# Fitting a helical minibinder to a receiver domain

How can a binder cover a surface where exposed hydrophobic side chains lie among charges and bare backbone? Nonpolar patches need close packing, while any polar group shut away from water needs a new partner. This site, on a response regulator receiver domain-containing protein from Pleomorphomonadaceae, poses both problems. All structures and outcomes here are computed, with no experiment behind them.

Target sequence: MTLRNILIVEDDPIFAMDLADMAWEAGCTPIGPAHCLQGALELASRHPIDLAVIDVNLSDGRTGLAVARLVQEQYGVRTIVLSGELPDPSALKAHEHVFVRKPVPPHVIREILAARPVDPDHAAAA

Starting binder, 75 residues: MKEKLSEEEKEKILKRVEKILEEKAKKRLKKTKKRAKEKGLSDESERKLVEDNKKFLKEMRKAIMERFREILKEN

In silico complex, binder last:
């Protein structure tokens, strides 16, 4: 059972709705939308977040990379970063952040939301 | 004649769409509540999640209704 809470950080309400529908279909609960950095951090402190889907371009500028860094650093949240430009790969740690180039094919997001984490340490503990 | 909708017909379409979206939102809120309980969230955490989900769904409905109004103005 993948009862995950998915933080959606996106200032376009139609795209935020598309992301929320994908989360609902994957058996997850969408949280958001957060439109800017401060809104994203407020929601992350207010709810237990398992995964965040974050657009680089938000209502307060190109703050999505900062959101991704801060929620991962403060809460250990894995992030999916949506960008129209390929960011410098060294800007974020690869295994904790996945970059998806816009326009986003819906099946890519659905696959990410449906995938269960594979953690060698977790699997070895079983 | 055949490509133009009266203002009355446009209003009926908009009301039907809005009703469909409201029923869909009610079903999703029920799922949010059920999943919060299954995940073992406290009553307070569940209440916050449902409250914020209501706001999310309301924002989505507004955006969709706006798009339909734009489409109907073009026709």
């Amino acid at each position: 059972m993948t009862l995950r809470n998915i933080l959606i950080v996106e200032d376009d309400p139609i795209f935020a709705m598309d992301l929320a529908d994908m989360a609902w279909e994957a058996g997850c609960t969408p949280i958001g939308p957060a439109h800017c950095l401060q809104g994203a951090l407020e929601l992350a402190s207010r709810h237990p977040i398992d995964l965040a889907v974050i657009d680089v371009n938000l209502s307060d500028g190109r703050t999505g990379l900062a959101v991704a860094r801060l929620v991962q650093e403060q809460y250990g949240v894995r992030t999916i970063v949506l960008s129209g430009e390929l960011p410098d790969p060294s800007a974020l740690k690869a295994h904790e952040h996945v970059f998806v180039r816009k326009p986003v094919p819906p099946h890519v997001i659905r696959e990410i939301l449906a995938a269960r984490p594979v953690d060698p340490d977790h699997a070895a503990a079983a | 004649m055949k490509e133009k909708l009266s203002e009355e017909e446009k209003e009926k379409i908009l009301k039907r769409v809005e009703k469909i979206l409201e029923e869909k939102a009610k079903k999703r809120l029920k799922k949010t509540k059920k999943r919060a309980k299954e995940k073992g969230l406290s009553d307070e955490s569940e209440r916050k999640l449902v409250e914020d989900n209501k706001k999310f769904l309301k924002e989505m409905r507004k955006a969709i209704m706006e798009r339909f109004r734009e489409i109907l103005k073009e026709n």

The binder's first helix runs past target D21, W24 and L3, and its second reaches from target R46 to P13. Each design adds one mutation to the incumbent, the best binder so far, and is compared with it.

## Central contacts of the two helices

The first design changes M to N at position 60, in the second helix, where methionine rests against target M17. Modelled in complex with the target, the variant is seemingly a stronger binder, and it becomes the incumbent.

N60 lies against target P13 and hydrogen-bonds to its backbone. Binder I64 also picks up P13 and binder D52 reaches target L43, although binder K39 loses its salt bridge to target D50. A short amide probably helps by satisfying a backbone group that methionine cannot.

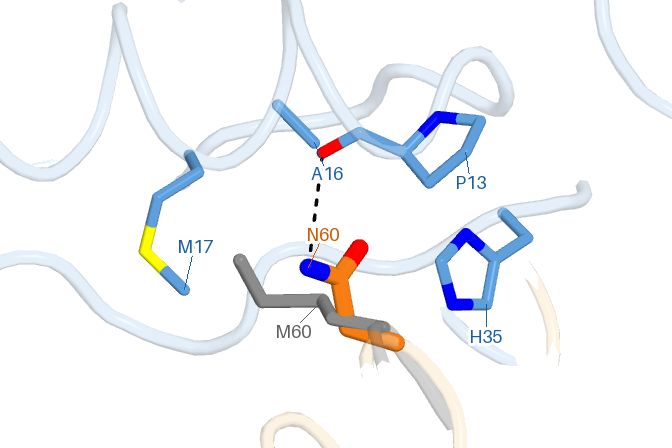
M to N at position 60, with the old binder overlaid on the new pose: old side chain gray, new one orange, and target P13, A16, M17 and H35 blue. These views use one predicted model apiece and draw its polar contacts as dashes; the description keeps to bonds found in a majority of the models.

In the first helix, K to R at position 31 alters a residue that leans on target W24. The binder bearing arginine is predicted to engage the target about as tightly as the incumbent, which stays. R31 makes the same contact, suggesting that either long, positive side chain can cover the indole ring.

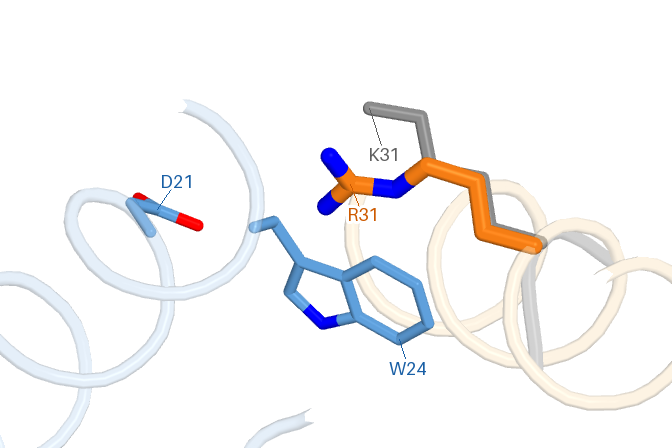
K to R at position 31, beside target D21 and W24.

One turn along comes R to E at position 35. The arginine touches target L3, W24 and T29, and hydrogen-bonds to T29 and the C28 backbone. Upon this mutation, the complex is predicted to form far less readily. E35 keeps only the bond to T29. Glutamate is shorter and cannot donate a hydrogen bond to a backbone carbonyl, which may account for the loss.

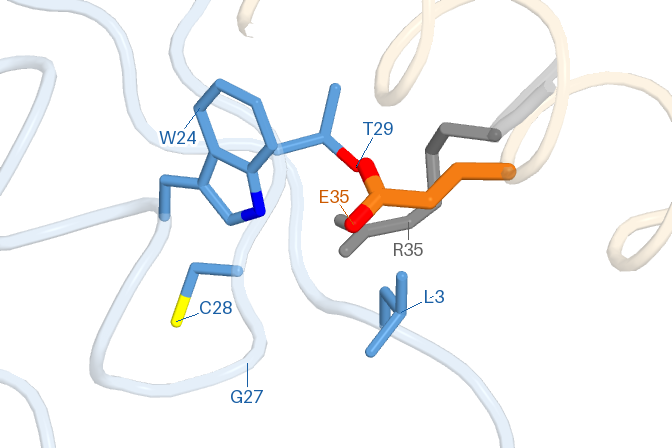
R to E at position 35, with target L3, W24, C28 and T29.

## Along the second helix

The mutation L to I at position 49 reshapes a side chain seated against target T29 and H47. In the modelled complex, this variant appears to be a much weaker binder. I49 only grazes T29, and binder K31, D52 and I64 each lose a contact. Isoleucine has leucine's atoms but branches nearer the backbone, which probably puts its bulk out of useful reach.

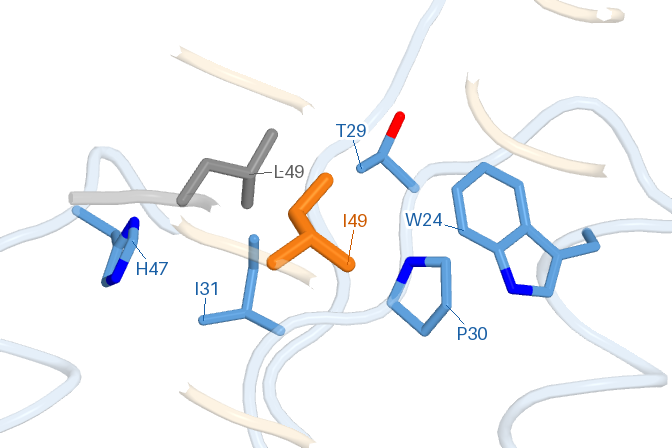
L to I at position 49, near target T29, I31 and H47.

Next door, K to Y at position 48 replaces a lysine lying alongside target R46. The tyrosine-bearing binder is expected to hold the target far less tightly than the incumbent does. No reliable pose emerges, so contacts cannot explain the result.

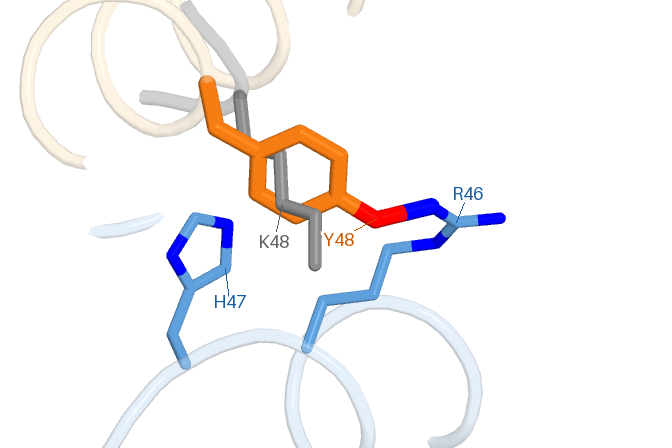
K to Y at position 48, with target R46 and H47.

Toward the other end of the helix, R to M at position 67 changes the salt-bridge partner of target D12. The complex is predicted to form about as readily, and arginine is retained. M67 settles against target P13 and I14, and binder I64 also reaches I14. The added nonpolar packing plausibly offsets the missing charge pair.

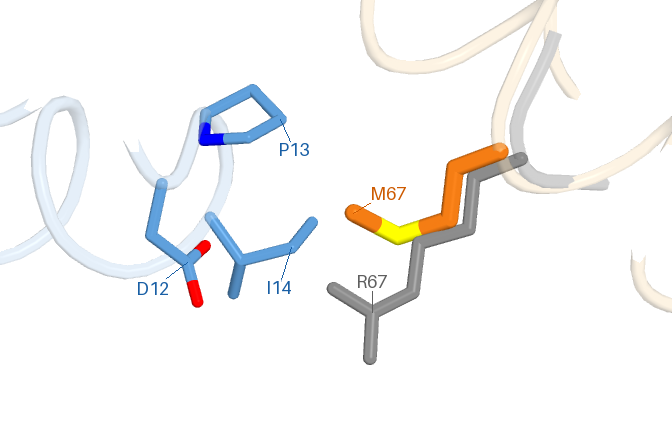
R to M at position 67, beside target D12, P13 and I14.

Midway along, F to L at position 56 replaces a ring that spans target A16, M17, G32 and P33. The modelled variant is seemingly a stronger binder and takes over as incumbent, carrying both L56 and N60.

L56 keeps target G32 and P33 and adds L43. In the first helix, binder T32 gains contact with target T29, and binder K39 recovers its salt bridge to target D50. The smaller side chain may let both helices seat more comfortably.

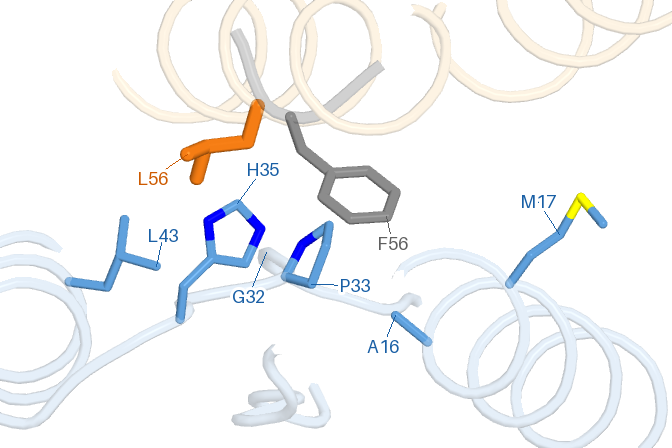
F to L at position 56, among target A16, M17, G32, P33 and L43.

## Around the connecting loop

The mutation L to N at position 41 falls in the binder's loop, where leucine touches target P48. This binder is predicted to engage the target about as tightly as the incumbent and is not adopted. N41 finds no lasting partner, while binder K39 gains packing against target L3. The loop contact seems to contribute little or to be easily replaced.

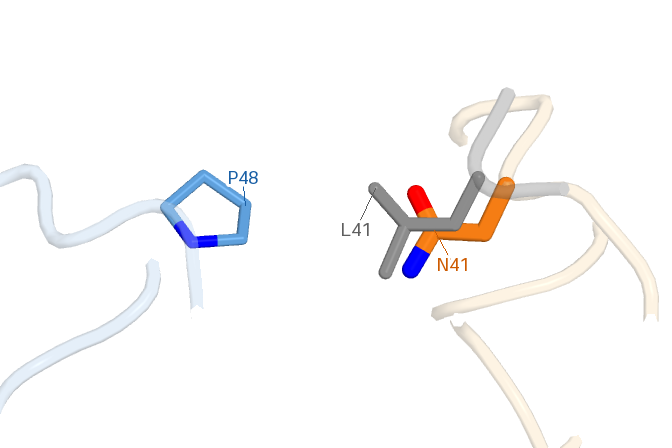
L to N at position 41, near target P48.

Late in the first helix, E to R at position 38 reverses the charge of a residue that just brushes target L3. Upon this change, the computed complex forms far less readily. R38 makes no stable contact, and the binder adopts a different pose. Local contacts do not explain this, though extra positive charge near binder R35 and K39 might disturb their arrangement.

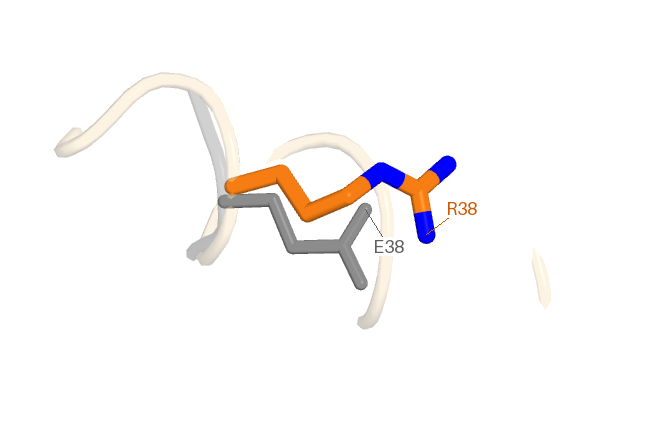
E to R at position 38, with the old binder overlaid on the new pose and no target residue near enough to draw.

## The inward face of the second helix

The mutation N to M at position 60 restores the starting residue, now alongside binder L56. The asparagine touches target P13 and P33 and bonds to the P13 backbone. Modelled with the target, the variant looks like a far weaker binder.

M60 contacts target A16, M17 and P33, but the backbone bond is gone, as are hydrogen bonds from binder R35 to target T29 and from binder N53 to target G32. Asparagine is thus favored with either residue at position 56, probably because its directional bond helps position the helix.

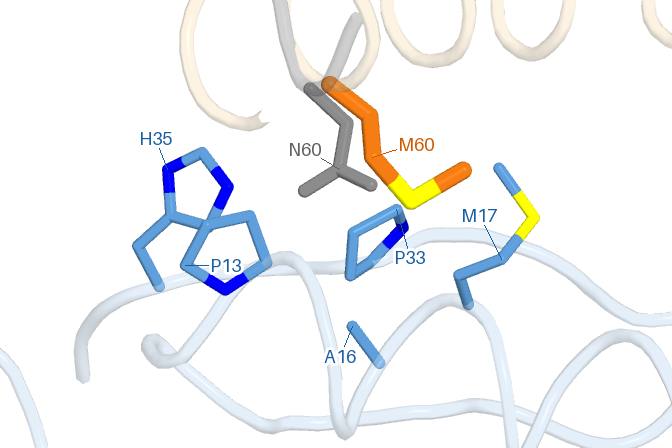
N to M at position 60, with target P13, A16, M17 and P33.

One turn further, I to D at position 64 alters a side chain resting on target P13 and M17. The binder bearing aspartate is predicted to grip far less tightly than the incumbent. Its placement is uncertain, but a likely cost is drawing a charge out of water onto a nonpolar patch.

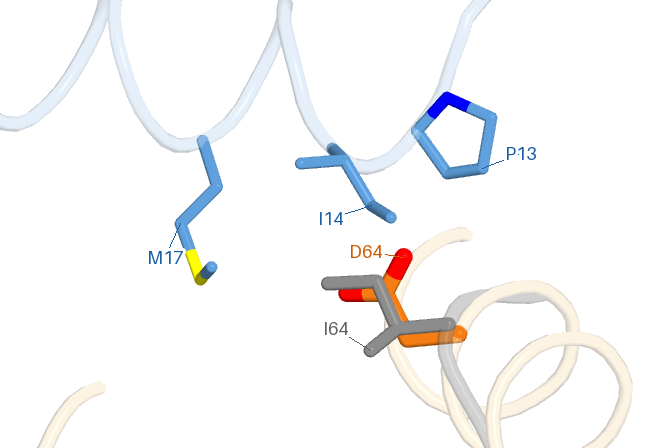
I to D at position 64, with the variant overlaid on the earlier pose beside target P13, I14 and M17.

The mutation L to V at position 49 shortens a residue that now touches target I31 and H47. The complex is expected to form much less readily. V49 holds no steady contact, although binder R67 gains one with target P13. Valine branches at the beta carbon as isoleucine does, so it may likewise fall short of the surface and suit the helix less well.

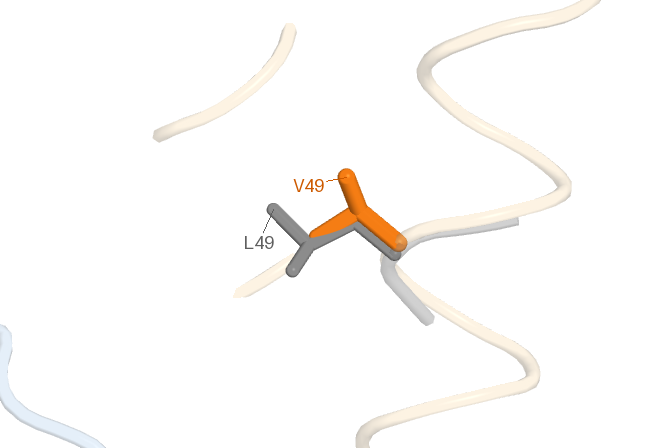
L to V at position 49, with the old binder overlaid on the new pose and no target residue within drawing range.

## The edges of the interface

The mutation K to L at position 39 replaces a lysine that bonds to the backbone of target L3 and pairs with target D50. In the model, this variant is seemingly a much weaker binder. L39 has no persistent contact, and binder R35 loses its bond to target T29. This edge apparently calls for a charged hydrogen-bond donor, which leucine cannot supply.

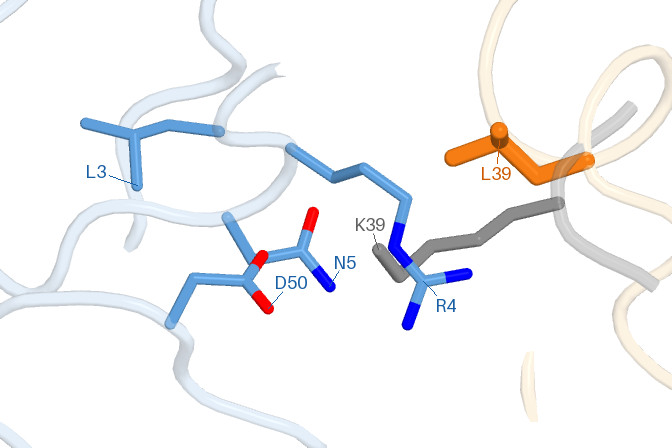
K to L at position 39, near target L3, N5 and D50.

At the opposite edge, R to W at position 67 changes a residue that pairs with target D12 and touches I14. The tryptophan-bearing binder is predicted to engage far less tightly than the incumbent, and it cannot be placed with confidence. Since methionine is tolerated here in an earlier incumbent, the bulky, rigid ring is a likelier cause than the lost charge alone.

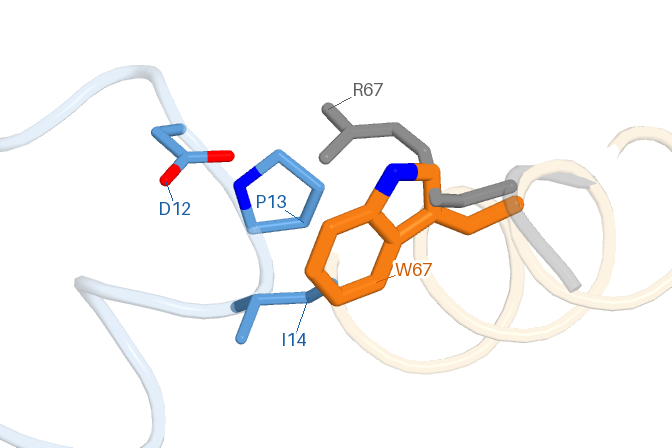
R to W at position 67, with the variant overlaid on the earlier pose beside target D12, P13 and I14.

In the first helix, L to I at position 21 alters a residue that scarcely reaches target M17. The complex is computed to form about as readily, so the incumbent stands. I21 does rest against M17, but this peripheral contact seems to add little.

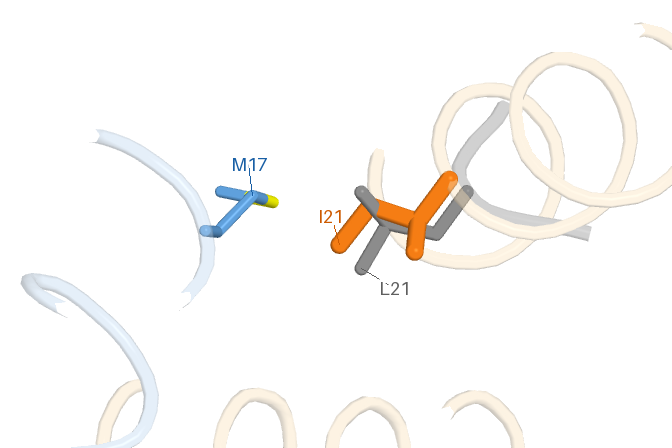
L to I at position 21, beside target M17.

The mutation E to F at position 38 puts a ring where glutamate skims target L3. The modelled variant seems no different as a binder and is not carried forward. Both F38 and binder K39 now pack against L3, without evident benefit. The negative charge therefore looks dispensable, suggesting that the earlier result here reflects something arginine introduces.

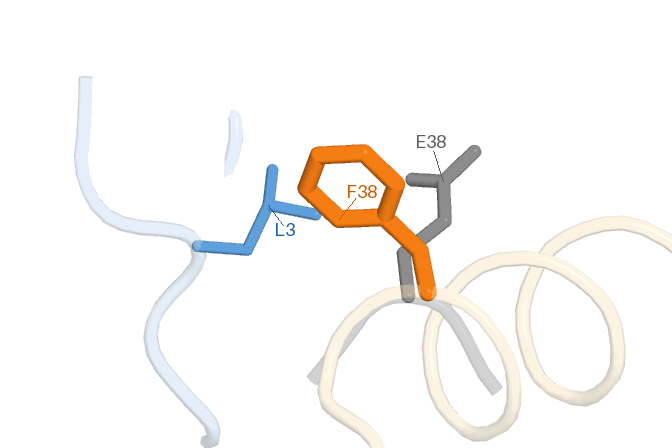
E to F at position 38, beside target L3.

## Side chains over the nonpolar patches

The mutation L to F at position 49 enlarges the residue lying on target I31 and H47. This binder is predicted to engage about as tightly as the incumbent, and leucine stays. F49 keeps both contacts and adds target N5 and T29, but binder D52 loses target L43 and binder N53 loses its bond to target G32. Phenylalanine, like leucine, branches farther from the backbone, which probably preserves reach, while its gains and losses may cancel.

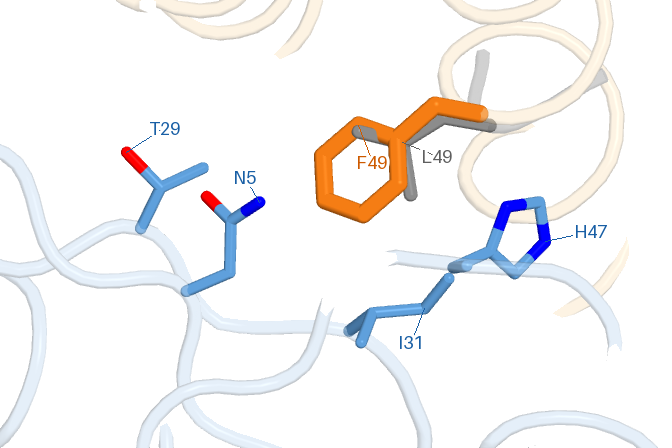
L to F at position 49, among target N5, T29, I31 and H47.

The mutation I to F at position 64 enlarges the side chain covering target P13 and M17. With this change, the complex is predicted to form far less readily, and no dependable pose results. Taken with the aspartate design, this suggests that the position needs a compact shape as well as nonpolar character.

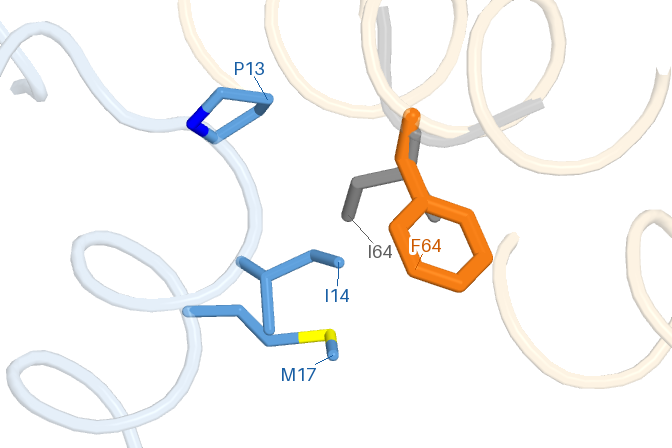
I to F at position 64, with the variant overlaid on the earlier pose beside target P13, I14 and M17.

In the first helix, R to M at position 28 replaces an arginine that lies on target W24 and forms a salt bridge with D21. Modelled in the complex, the variant is seemingly a far weaker binder. M28 touches target M17, A20 and W24, but binder R35 loses target L3 and its bond to T29, and binder I64 loses target M17. The new packing apparently cannot make up for the lost salt bridge and these accompanying shifts.

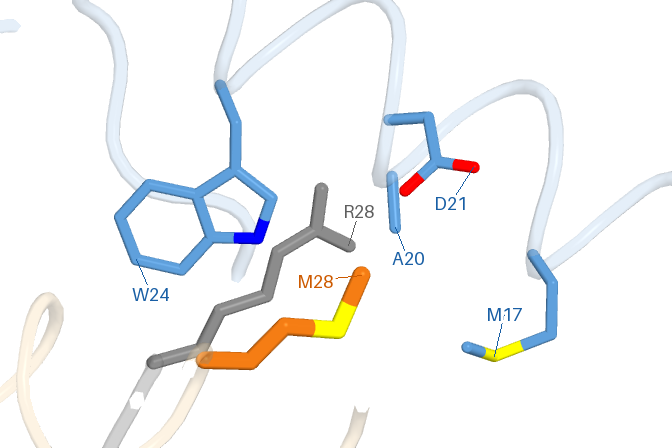
R to M at position 28, with target M17, A20, D21 and W24.

## What this target wants from a binder

The best design combines M to N at position 60 with F to L at position 56. It is predicted to bind far better than the starting design, and its interface is modelled with confidence.

Final sequence: MKEKLSEEEKEKILKRVEKILEEKAKKRLKKTKKRAKEKGLSDESERKLVEDNKKLLKENRKAIMERFREILKEN

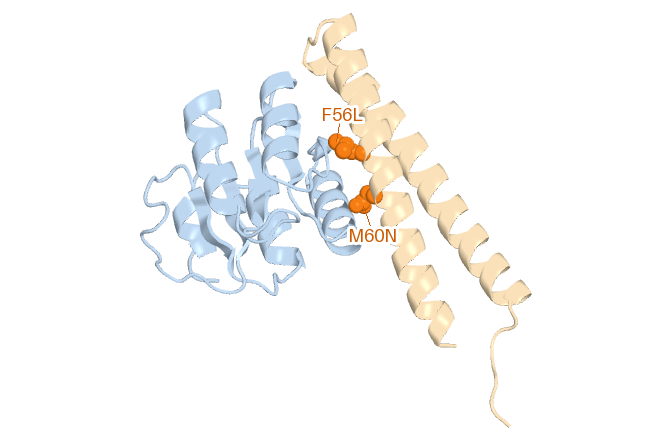
The final complex, with the target pale blue, the binder pale orange and the changed side chains, L56 and N60, as orange spheres.

On the binder's first helix, the predictions favor long, positive side chains with specific partners: R28 for target D21 and W24, R35 for target T29 and the backbone of G27 and C28, and K39 for target D50 and the L3 backbone.

On the second helix, they favor medium-sized hydrophobic residues: L49 on target I31 and H47, L56 on target G32, P33 and L43, and I64 on target P13 and M17. Among these, binder N60 supplies an amide for the P13 backbone. Binder D52 and N53 also make polar contacts, though no mutation tests them.

Binder positions 21, 31 and 41 tolerate the substitutions tried, as position 67 does methionine and positions 38 and 49 do phenylalanine. The predictions disfavor beta-branching at 49, methionine at 60, aspartate or phenylalanine at 64, large rings at 48 and 67, arginine at 38, and giving up the positive residues at 28, 35 and 39. Overall, they reward well-placed hydrogen bonds and a matching shape more than added hydrophobic contact.